# Substitutions in a nanobody against fibronectin

Target, fibronectin: MKHHHHHHSSDYKDDDDKGENLYFQGSVSDVPTKLEVVAATPTSLLISWDAPAVTVRYYRITYGETGGNSPVQEFTVPGSKSTATISGLKPGVDYTITVYAVTGLRLMLAGSKPISINYRT

Starting nanobody, numbered sequentially along the chain: QWQLVESGGGLVQAGGSLRLSCTASGFTISGFDMGWYRQTAGNEREWVALIFLSGKPNYADSVKGRFTISRDNAKNTVYLQMNSLKPEDTAVYYCTAEQLLSGGRLKQYWGQGTPVTVSS

This is the structural model for those sequences.
Amino acid sequence: MKHHHHHHSSDYKDDDDKGENLYFQGSVSDVPTKLEVVAATPTSLLISWDAPAVTVRYYRITYGETGGNSPVQEFTVPGSKSTATISGLKPGVDYTITVYAVTGLRLMLAGSKPISINYRT
Amino acid sequence: QWQLVESGGGLVQAGGSLRLSCTASGFTISGFDMGWYRQTAGNEREWVALIFLSGKPNYADSVKGRFTISRDNAKNTVYLQMNSLKPEDTAVYYCTAEQLLSGGRLKQYWGQGTPVTVSS
């Protein structure tokens, strides 16, 4: 006769470090702030934001026509930078631009929300 | 259940090349953005490259022009071709799988790492 006993309310295991890491995130915000367009042409935007106080590994930037059916476009920016250029835009079109700070060293769902703006080229 | 296993690390002289591989099991990479990070002793992990599920690659400035990320969804594998290696590239290299969930949250999976040493 065999018994299995579940004592595992373990707070720390080596398996938590493979493919999914547990990380405690306190009240420190990892959301970028002050996202704005700081220069523009009819077909391009230079955007800027303030980095959060925590280390950012990289930023994910998405953009797409506001209310449009097209898939959003995406690219990355190194975590050391807080500006980006978006090119290839249509003139006179409203775009929604979103910046995600990727900050987690261990996978829990990163609790931070992105920051977004709308801008008409 | 979900696993990422890196391989291809080792010792190489400066100016040399290595190709890292990362094979996923328990899930298919076709639904994920795949990436590479690296870590030196006593330091935080540094982002190196990301390839979107669309196939569009992205690189840290320190590796642009030298490293190429690619994916082979049929083999469930992502690669990092590292050329013109420098001693500064010495690190443990980690594969990641990333999925952007609704609500803007990011889910990440990590491999166990493969060490790379670039000697001068």
């Amino acid at each position: 006769m065999k018994h299995h006993h579940h004592h595992h309310s373990s707070d720390y295991k080596d398996d938590d470090d493979k493919g999914e890491n547990l990380y405690f995130q306190g009240s420190v915000s990892d959301v970028p702030t002050k996202l704005e367009v700081v220069a523009a042409t009819p077909t391009s935007l230079l955007i800027s934001w303030d980095a959060p106080a925590v280390t950012v590994r990289y930023y994910r930037i998405t953009y797409g026509e506001t209310g449009g059916n097209s898939p959003v476009q995406e690219f990355t920016v190194p975590g050391s930078k807080s500006t980006a250029t978006i090119s290839g835009l249509k003139p006179g079109v409203d775009y929604t631009i979103t910046v995600y700070a990727v900050t987690g060293l261990r996978l829990m769902l990163a609790g931070s929300k992105p920051i977004s703006i709308n801008y008409r080229t | 259940q979900w696993q990422l296993v890196e391989s291809g690390g080792g010792l190489v002289q400066a100016g040399g090349s290595l190709r890292l591989s990362c094979t996923a099991s328990g899930f298919t990479i076709s639904g994920f953005d795949m990436g590479w990070y690296r870590q030196t002793a006593g330091n935080e992990r540094e982002w190196v490259a990301l390839i979107f599920l669309s196939g569009k690659p992205n690189y840290a400035d320190s590796v642009k022009g030298r490293f190429t990320i690619s994916r082979d969804n049929a083999k469930n594998t992502v690669y990092l071709q590292m050329n013109s290696l420098k001693p500064e590239d010495t690190a443990v290299y980690y594969c990641t799988a990333e999925q952007l969930l609704s609500g803007g949250r990011l889910k990440q999976y990590w491999g166990q790492g493969t060490p790379v040493t670039v000697s001068s």

All structures and effects on binding described here were computed, not measured.

## Step 1: F to L at position 52

In the starting nanobody, the first reference, F52 of CDR2 rested against the target's strand residues R60, E74 and F75. Leucine there was predicted to diminish binding. The variant had no reliable pose, but the flat ring may have covered this patch better in that setting.

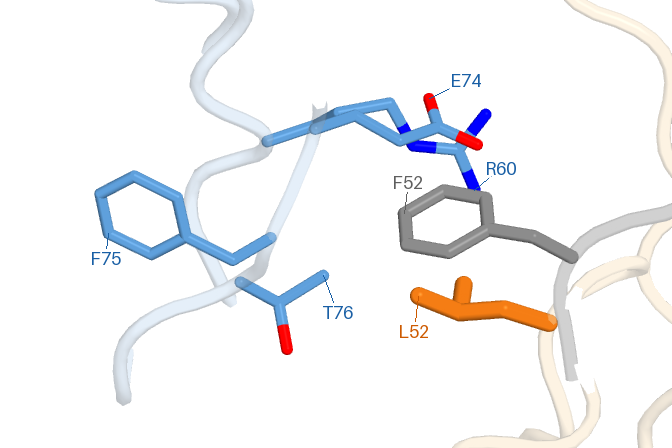
F to L at position 52, with the old side chain gray, the new one orange, and target R60, E74, F75 and T76 blue. Only one of the repeated predictions is pictured each time, with dashes for its possible hydrogen bonds; the text follows the consensus of the predictions, so the two can differ.

## Step 2: F to S at position 52, Q to V at position 108

This step replaced the same ring along with Q108 of CDR3, which grazed target V102 and L107. The pair was expected to hurt badly. Lost packing was a plausible cause, though the new contacts were uncertain and neither substitution was tested alone.

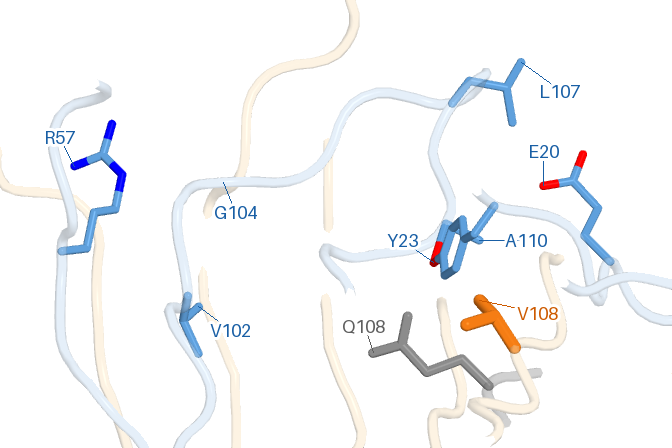
Q to V at position 108, with target R57, V102 and L107.

## Step 3: F to H at position 52

Histidine offered a different ring where F52 met target R60, E74 and F75. Predicted binding fell sharply. No dependable pose emerged, but a smaller, more polar ring was apparently a poor replacement.

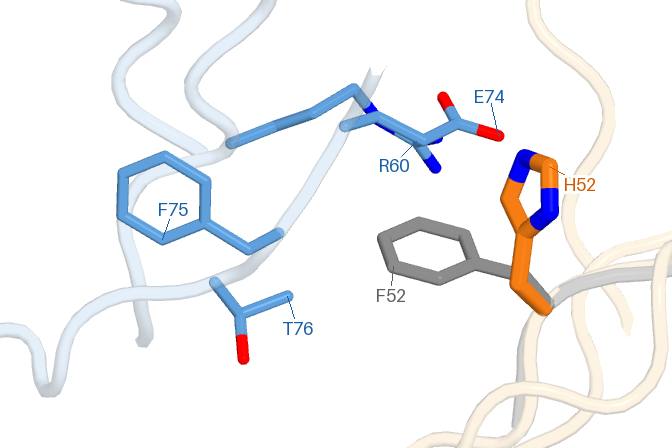
F to H at position 52, overlaid on the reference pose beside target R60, E74 and F75.

## Step 4: D to F at position 33

D33 of CDR1 formed a salt bridge with target R60, while lying near the like-charged target E74. Phenylalanine was expected to hurt greatly. Its contacts were unresolved, but a bulky hydrophobic group probably suited these charged surroundings poorly.

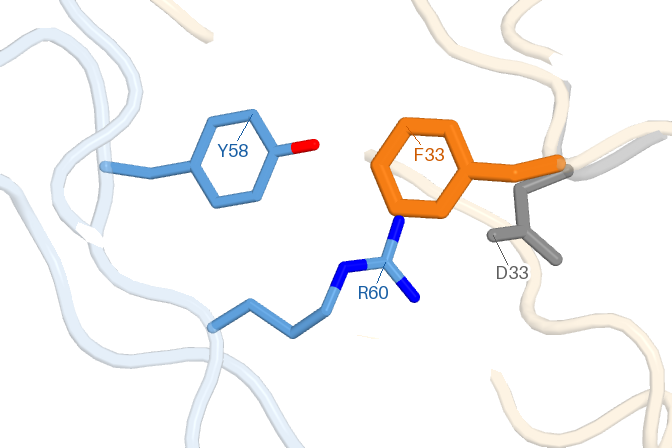
D to F at position 33, overlaid on the reference pose beside target Y58 and R60.

## Step 5: F to G at position 52, N to Q at position 58

Alongside the patch under F52, N58 of CDR2 lay against target T76, hydrogen bonding to its backbone and side chain. Replacing both was predicted to diminish binding severely. The complex could not be modelled reliably; removing the ring and lengthening the amide may have disturbed neighbouring contacts.

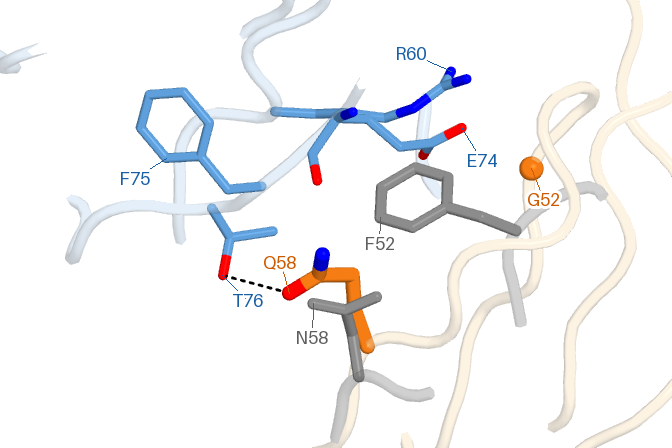
F to G at position 52 and N to Q at position 58, with target R60, E74, F75 and T76.

## Step 6: L to N at position 100

The nanobody's L100, in CDR3, leaned on the target's strand residue Y100. Asparagine brought a large predicted loss of binding and no trustworthy pose. Since it is similar in size but polar, the tyrosine probably favored a hydrophobic partner.

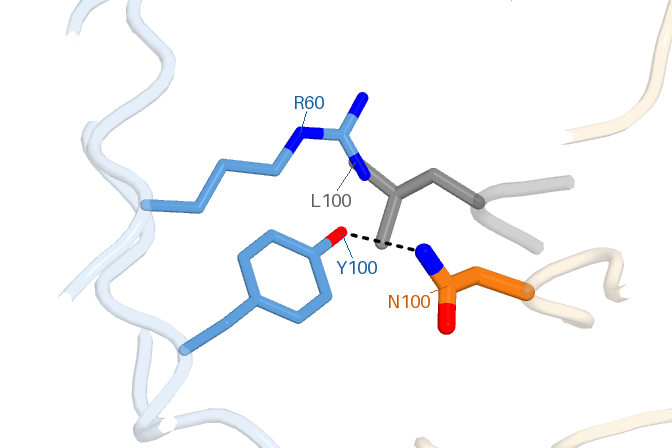
L to N at position 100, with target R60 and Y100.

## Step 7: F to I at position 52, R to K at position 105

F52 covered target R60, E74 and F75, while R105 of CDR3 lay along L109 in a target loop. Together the substitutions were expected to hurt, leaving the starting design as the reference. The pose was uncertain, and either reshaped side chain might have packed less well.

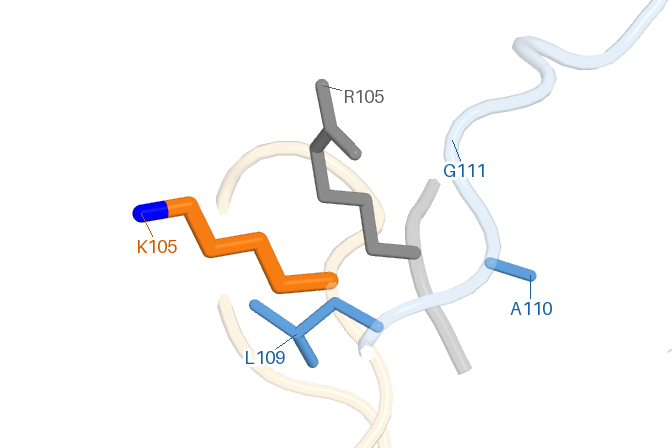
R to K at position 105, overlaid on the reference pose beside target L109, A110 and G111.

## Step 8: S to R at position 102, Q to E at position 108

In CDR3, S102 had no consistent partner, and Q108 only brushed target V102 and L107. The pair was predicted to boost binding, and this variant became the reference.

E108 formed a salt bridge with target R57, while R102 remained unengaged. The pose shifted, and nanobody L106 settled against target A110. The new charge pair was a likely contributor, although its effect was not isolated.

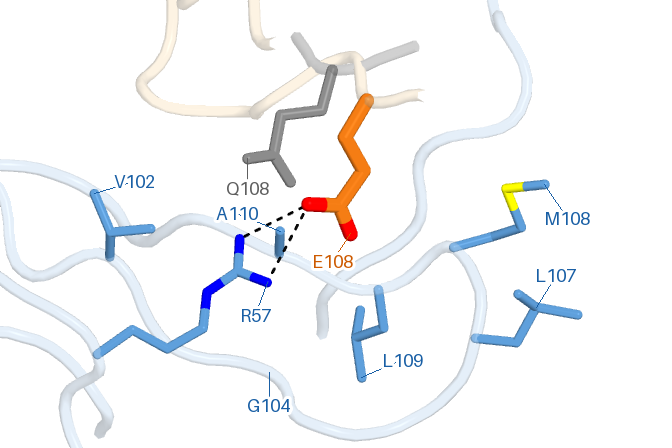
Q to E at position 108, with target R57, V102, L107 and A110.

## Step 9: K to L at position 56, L to F at position 106

K56 of CDR2 hydrogen bonded to the backbone of target E74, and L106 of CDR3 touched target A110. These substitutions were expected to hurt substantially. No credible pose resulted, but leucine's side chain cannot donate that bond, and phenylalanine may have crowded the target loop.

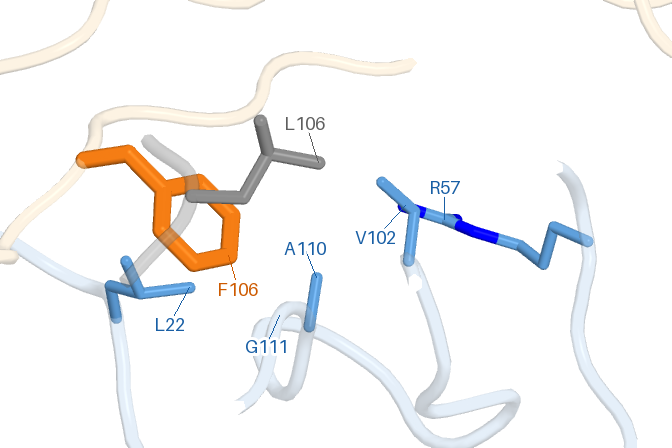
L to F at position 106, overlaid on the reference pose beside target R57, V102, A110 and G111.

## Step 10: K to V at position 56, L to K at position 101

K56, which reached the target's E74 backbone, was now replaced together with L101, a CDR3 residue without a regular contact. Predicted binding dropped steeply, and the placement was unreliable. Losing the lysine's hydrogen bond could explain this step and the previous one, though both included a second substitution.

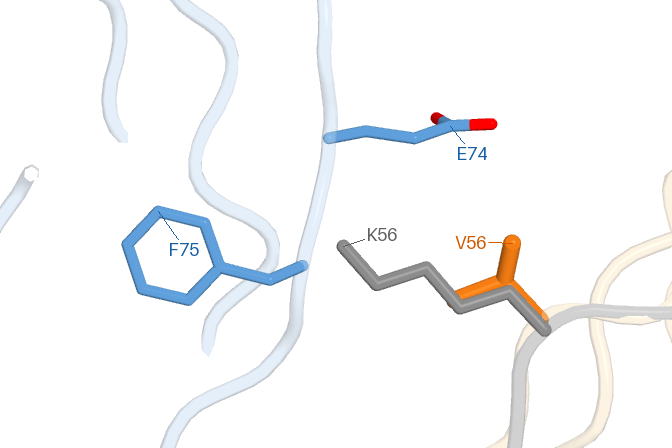
K to V at position 56, overlaid on the reference pose beside target E74 and F75.

## Step 11: D to R at position 33, G to E at position 104

D33 paired with target R60, and G104 of CDR3 shared a backbone-to-backbone hydrogen bond with target S112. The combination was predicted to diminish binding greatly. Without a dependable structure, two explanations remained open: arginine repelled target R60, or glutamate disfavored a loop shape that glycine allowed.

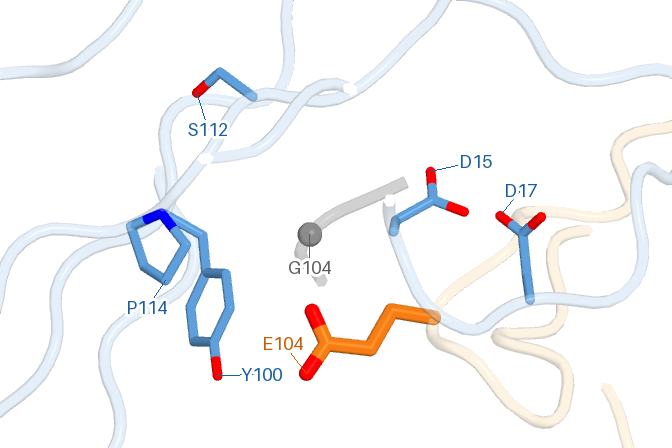
G to E at position 104, overlaid on the reference pose beside target Y100, S112 and P114.

## Step 12: L to D at position 100, R to K at position 102

Nanobody L100 still rested on target Y100, whereas R102 lacked a stable partner. Changing both was expected to hurt severely. The new contacts were undetermined, but as in step 6, a polar group probably fitted poorly against the tyrosine ring.

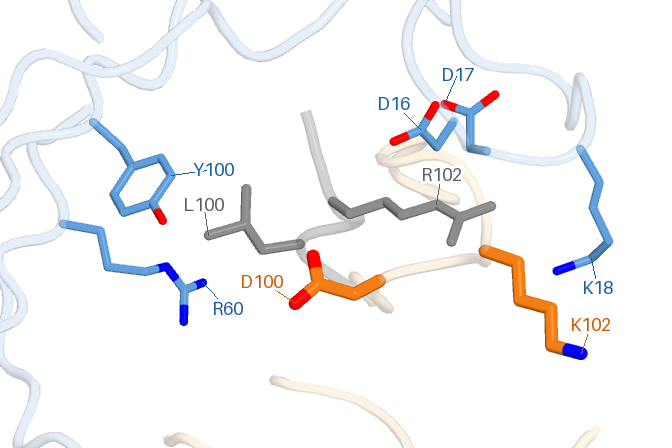
L to D at position 100 and R to K at position 102, overlaid on the reference pose with target D16, D17, K18, R60 and Y100.

## Step 13: L to F at position 100

Here the leucine facing target Y100 was replaced alone. Phenylalanine was expected to help and was carried into the reference.

F100 spread across target R60, Y100 and V102, suggesting that a broader hydrophobic surface filled the site better. Target R57 gained a hydrogen bond with nanobody Y37 and a salt bridge with nanobody E98, while D33 lost its bridge to target R60.

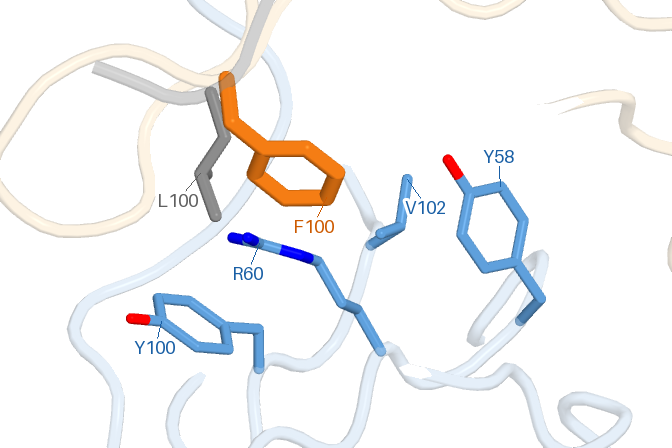
L to F at position 100, with target Y58, R60, Y100 and V102.

## Step 14: F to L at position 52, N to G at position 58

F52 now lay over target E74, F75 and T76, and N58 retained its hydrogen bonds to T76. The two substitutions were predicted to boost binding, and both joined the reference.

L52 touched target E74, and G58 only skimmed T76. In the shifted pose, D33 regained target R60, W47 met target R57, and K56 lay against target F75. E98 lost its bridge to target R57, F100 its contact with target V102, and G104 its bond to target S112.

The local contacts did not explain the gain. Because the same leucine was unfavorable in step 1, its effect probably depended on G58 or the intervening substitutions, which may have let the nanobody settle differently.

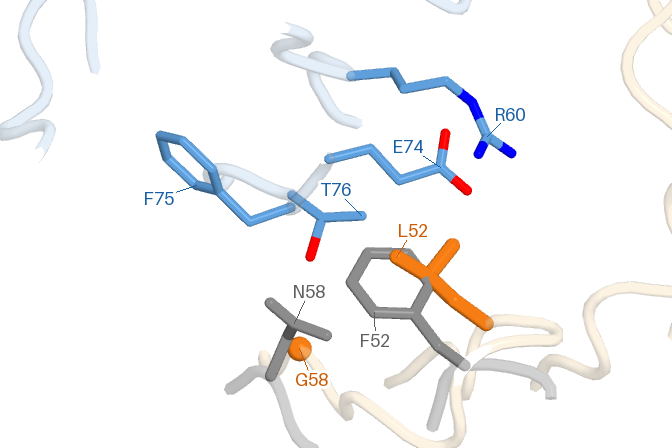
F to L at position 52 and N to G at position 58, with target R60, E74, F75 and T76.

## Step 15: Q to K at position 99

Q99 of CDR3 made no lasting contact with fibronectin. Lysine left predicted binding essentially unchanged, so the reference stayed. Although the pose moved, K99 found no partner either, which probably explained the neutral result.

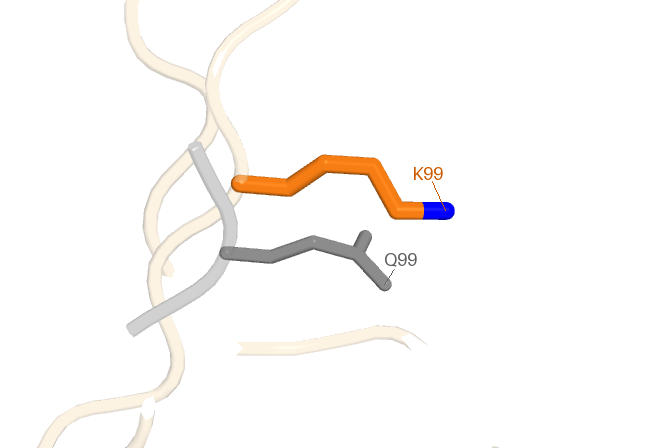
Q to K at position 99, with no target residue near enough to draw.

## Step 16: G to A at position 104, R to K at position 105

G104 lightly touched target Y100, G111 and S112, and R105 grazed target M108. The pair was expected neither to help nor to hurt appreciably and was not kept. In a shifted pose, A104 had no steady contact and K105 approached the like-charged target R57. The original contacts were perhaps too slight to matter much.

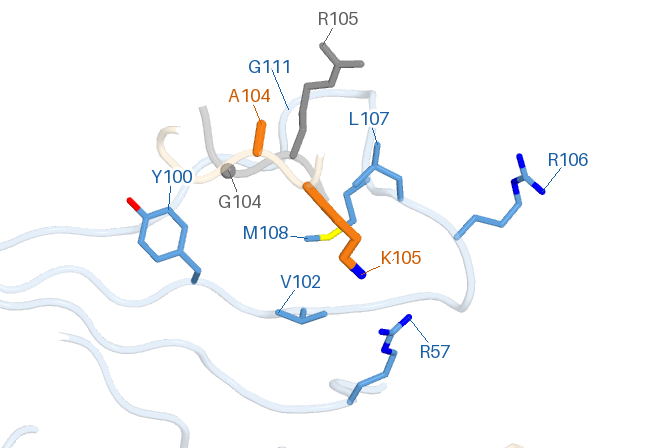
G to A at position 104 and R to K at position 105, with target R57, Y100, M108 and G111.

## The resulting design

The best design came from step 14: QWQLVESGGGLVQAGGSLRLSCTASGFTISGFDMGWYRQTAGNEREWVALILLSGKPGYADSVKGRFTISRDNAKNTVYLQMNSLKPEDTAVYYCTAEQFLRGGRLKEYWGQGTPVTVSS

It carried L52, G58, F100, R102 and E108, and was predicted to bind far better than the start, with a confidently modelled interface.

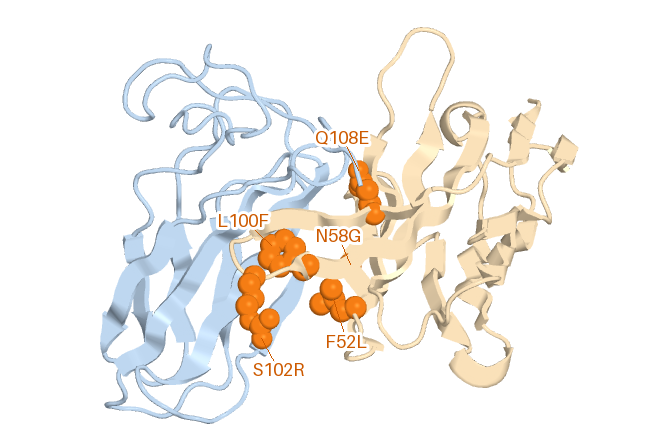
The final complex, with fibronectin pale blue, the nanobody pale orange, and side chains differing from the start as orange spheres.

## What this target wants from a binder

The predictions favored hydrophobic packing flanked by acidic partners for the target's arginines. Nanobody position 100 did best with an aromatic ring against target R60 and Y100, while D33 paired with target R60 and E108 with target R57. Leucine at 52 beside target E74 was favored only in the later design, together with glycine at 58.

Unchanged nanobody residues completed the modelled interface. Framework Y37 and W47 rested on target R57, and W47 also reached target Y58 and P78. L50 and a hydrogen bond from E98 engaged that same tyrosine, K56 lay against target F75, and framework D61 formed a salt bridge with target K81.

The predictions argued against small polar or acidic residues at 100, phenylalanine at 33 and histidine at 52. Arginine at 33 and hydrophobic replacements for K56 also looked unfavorable, though only in paired substitutions.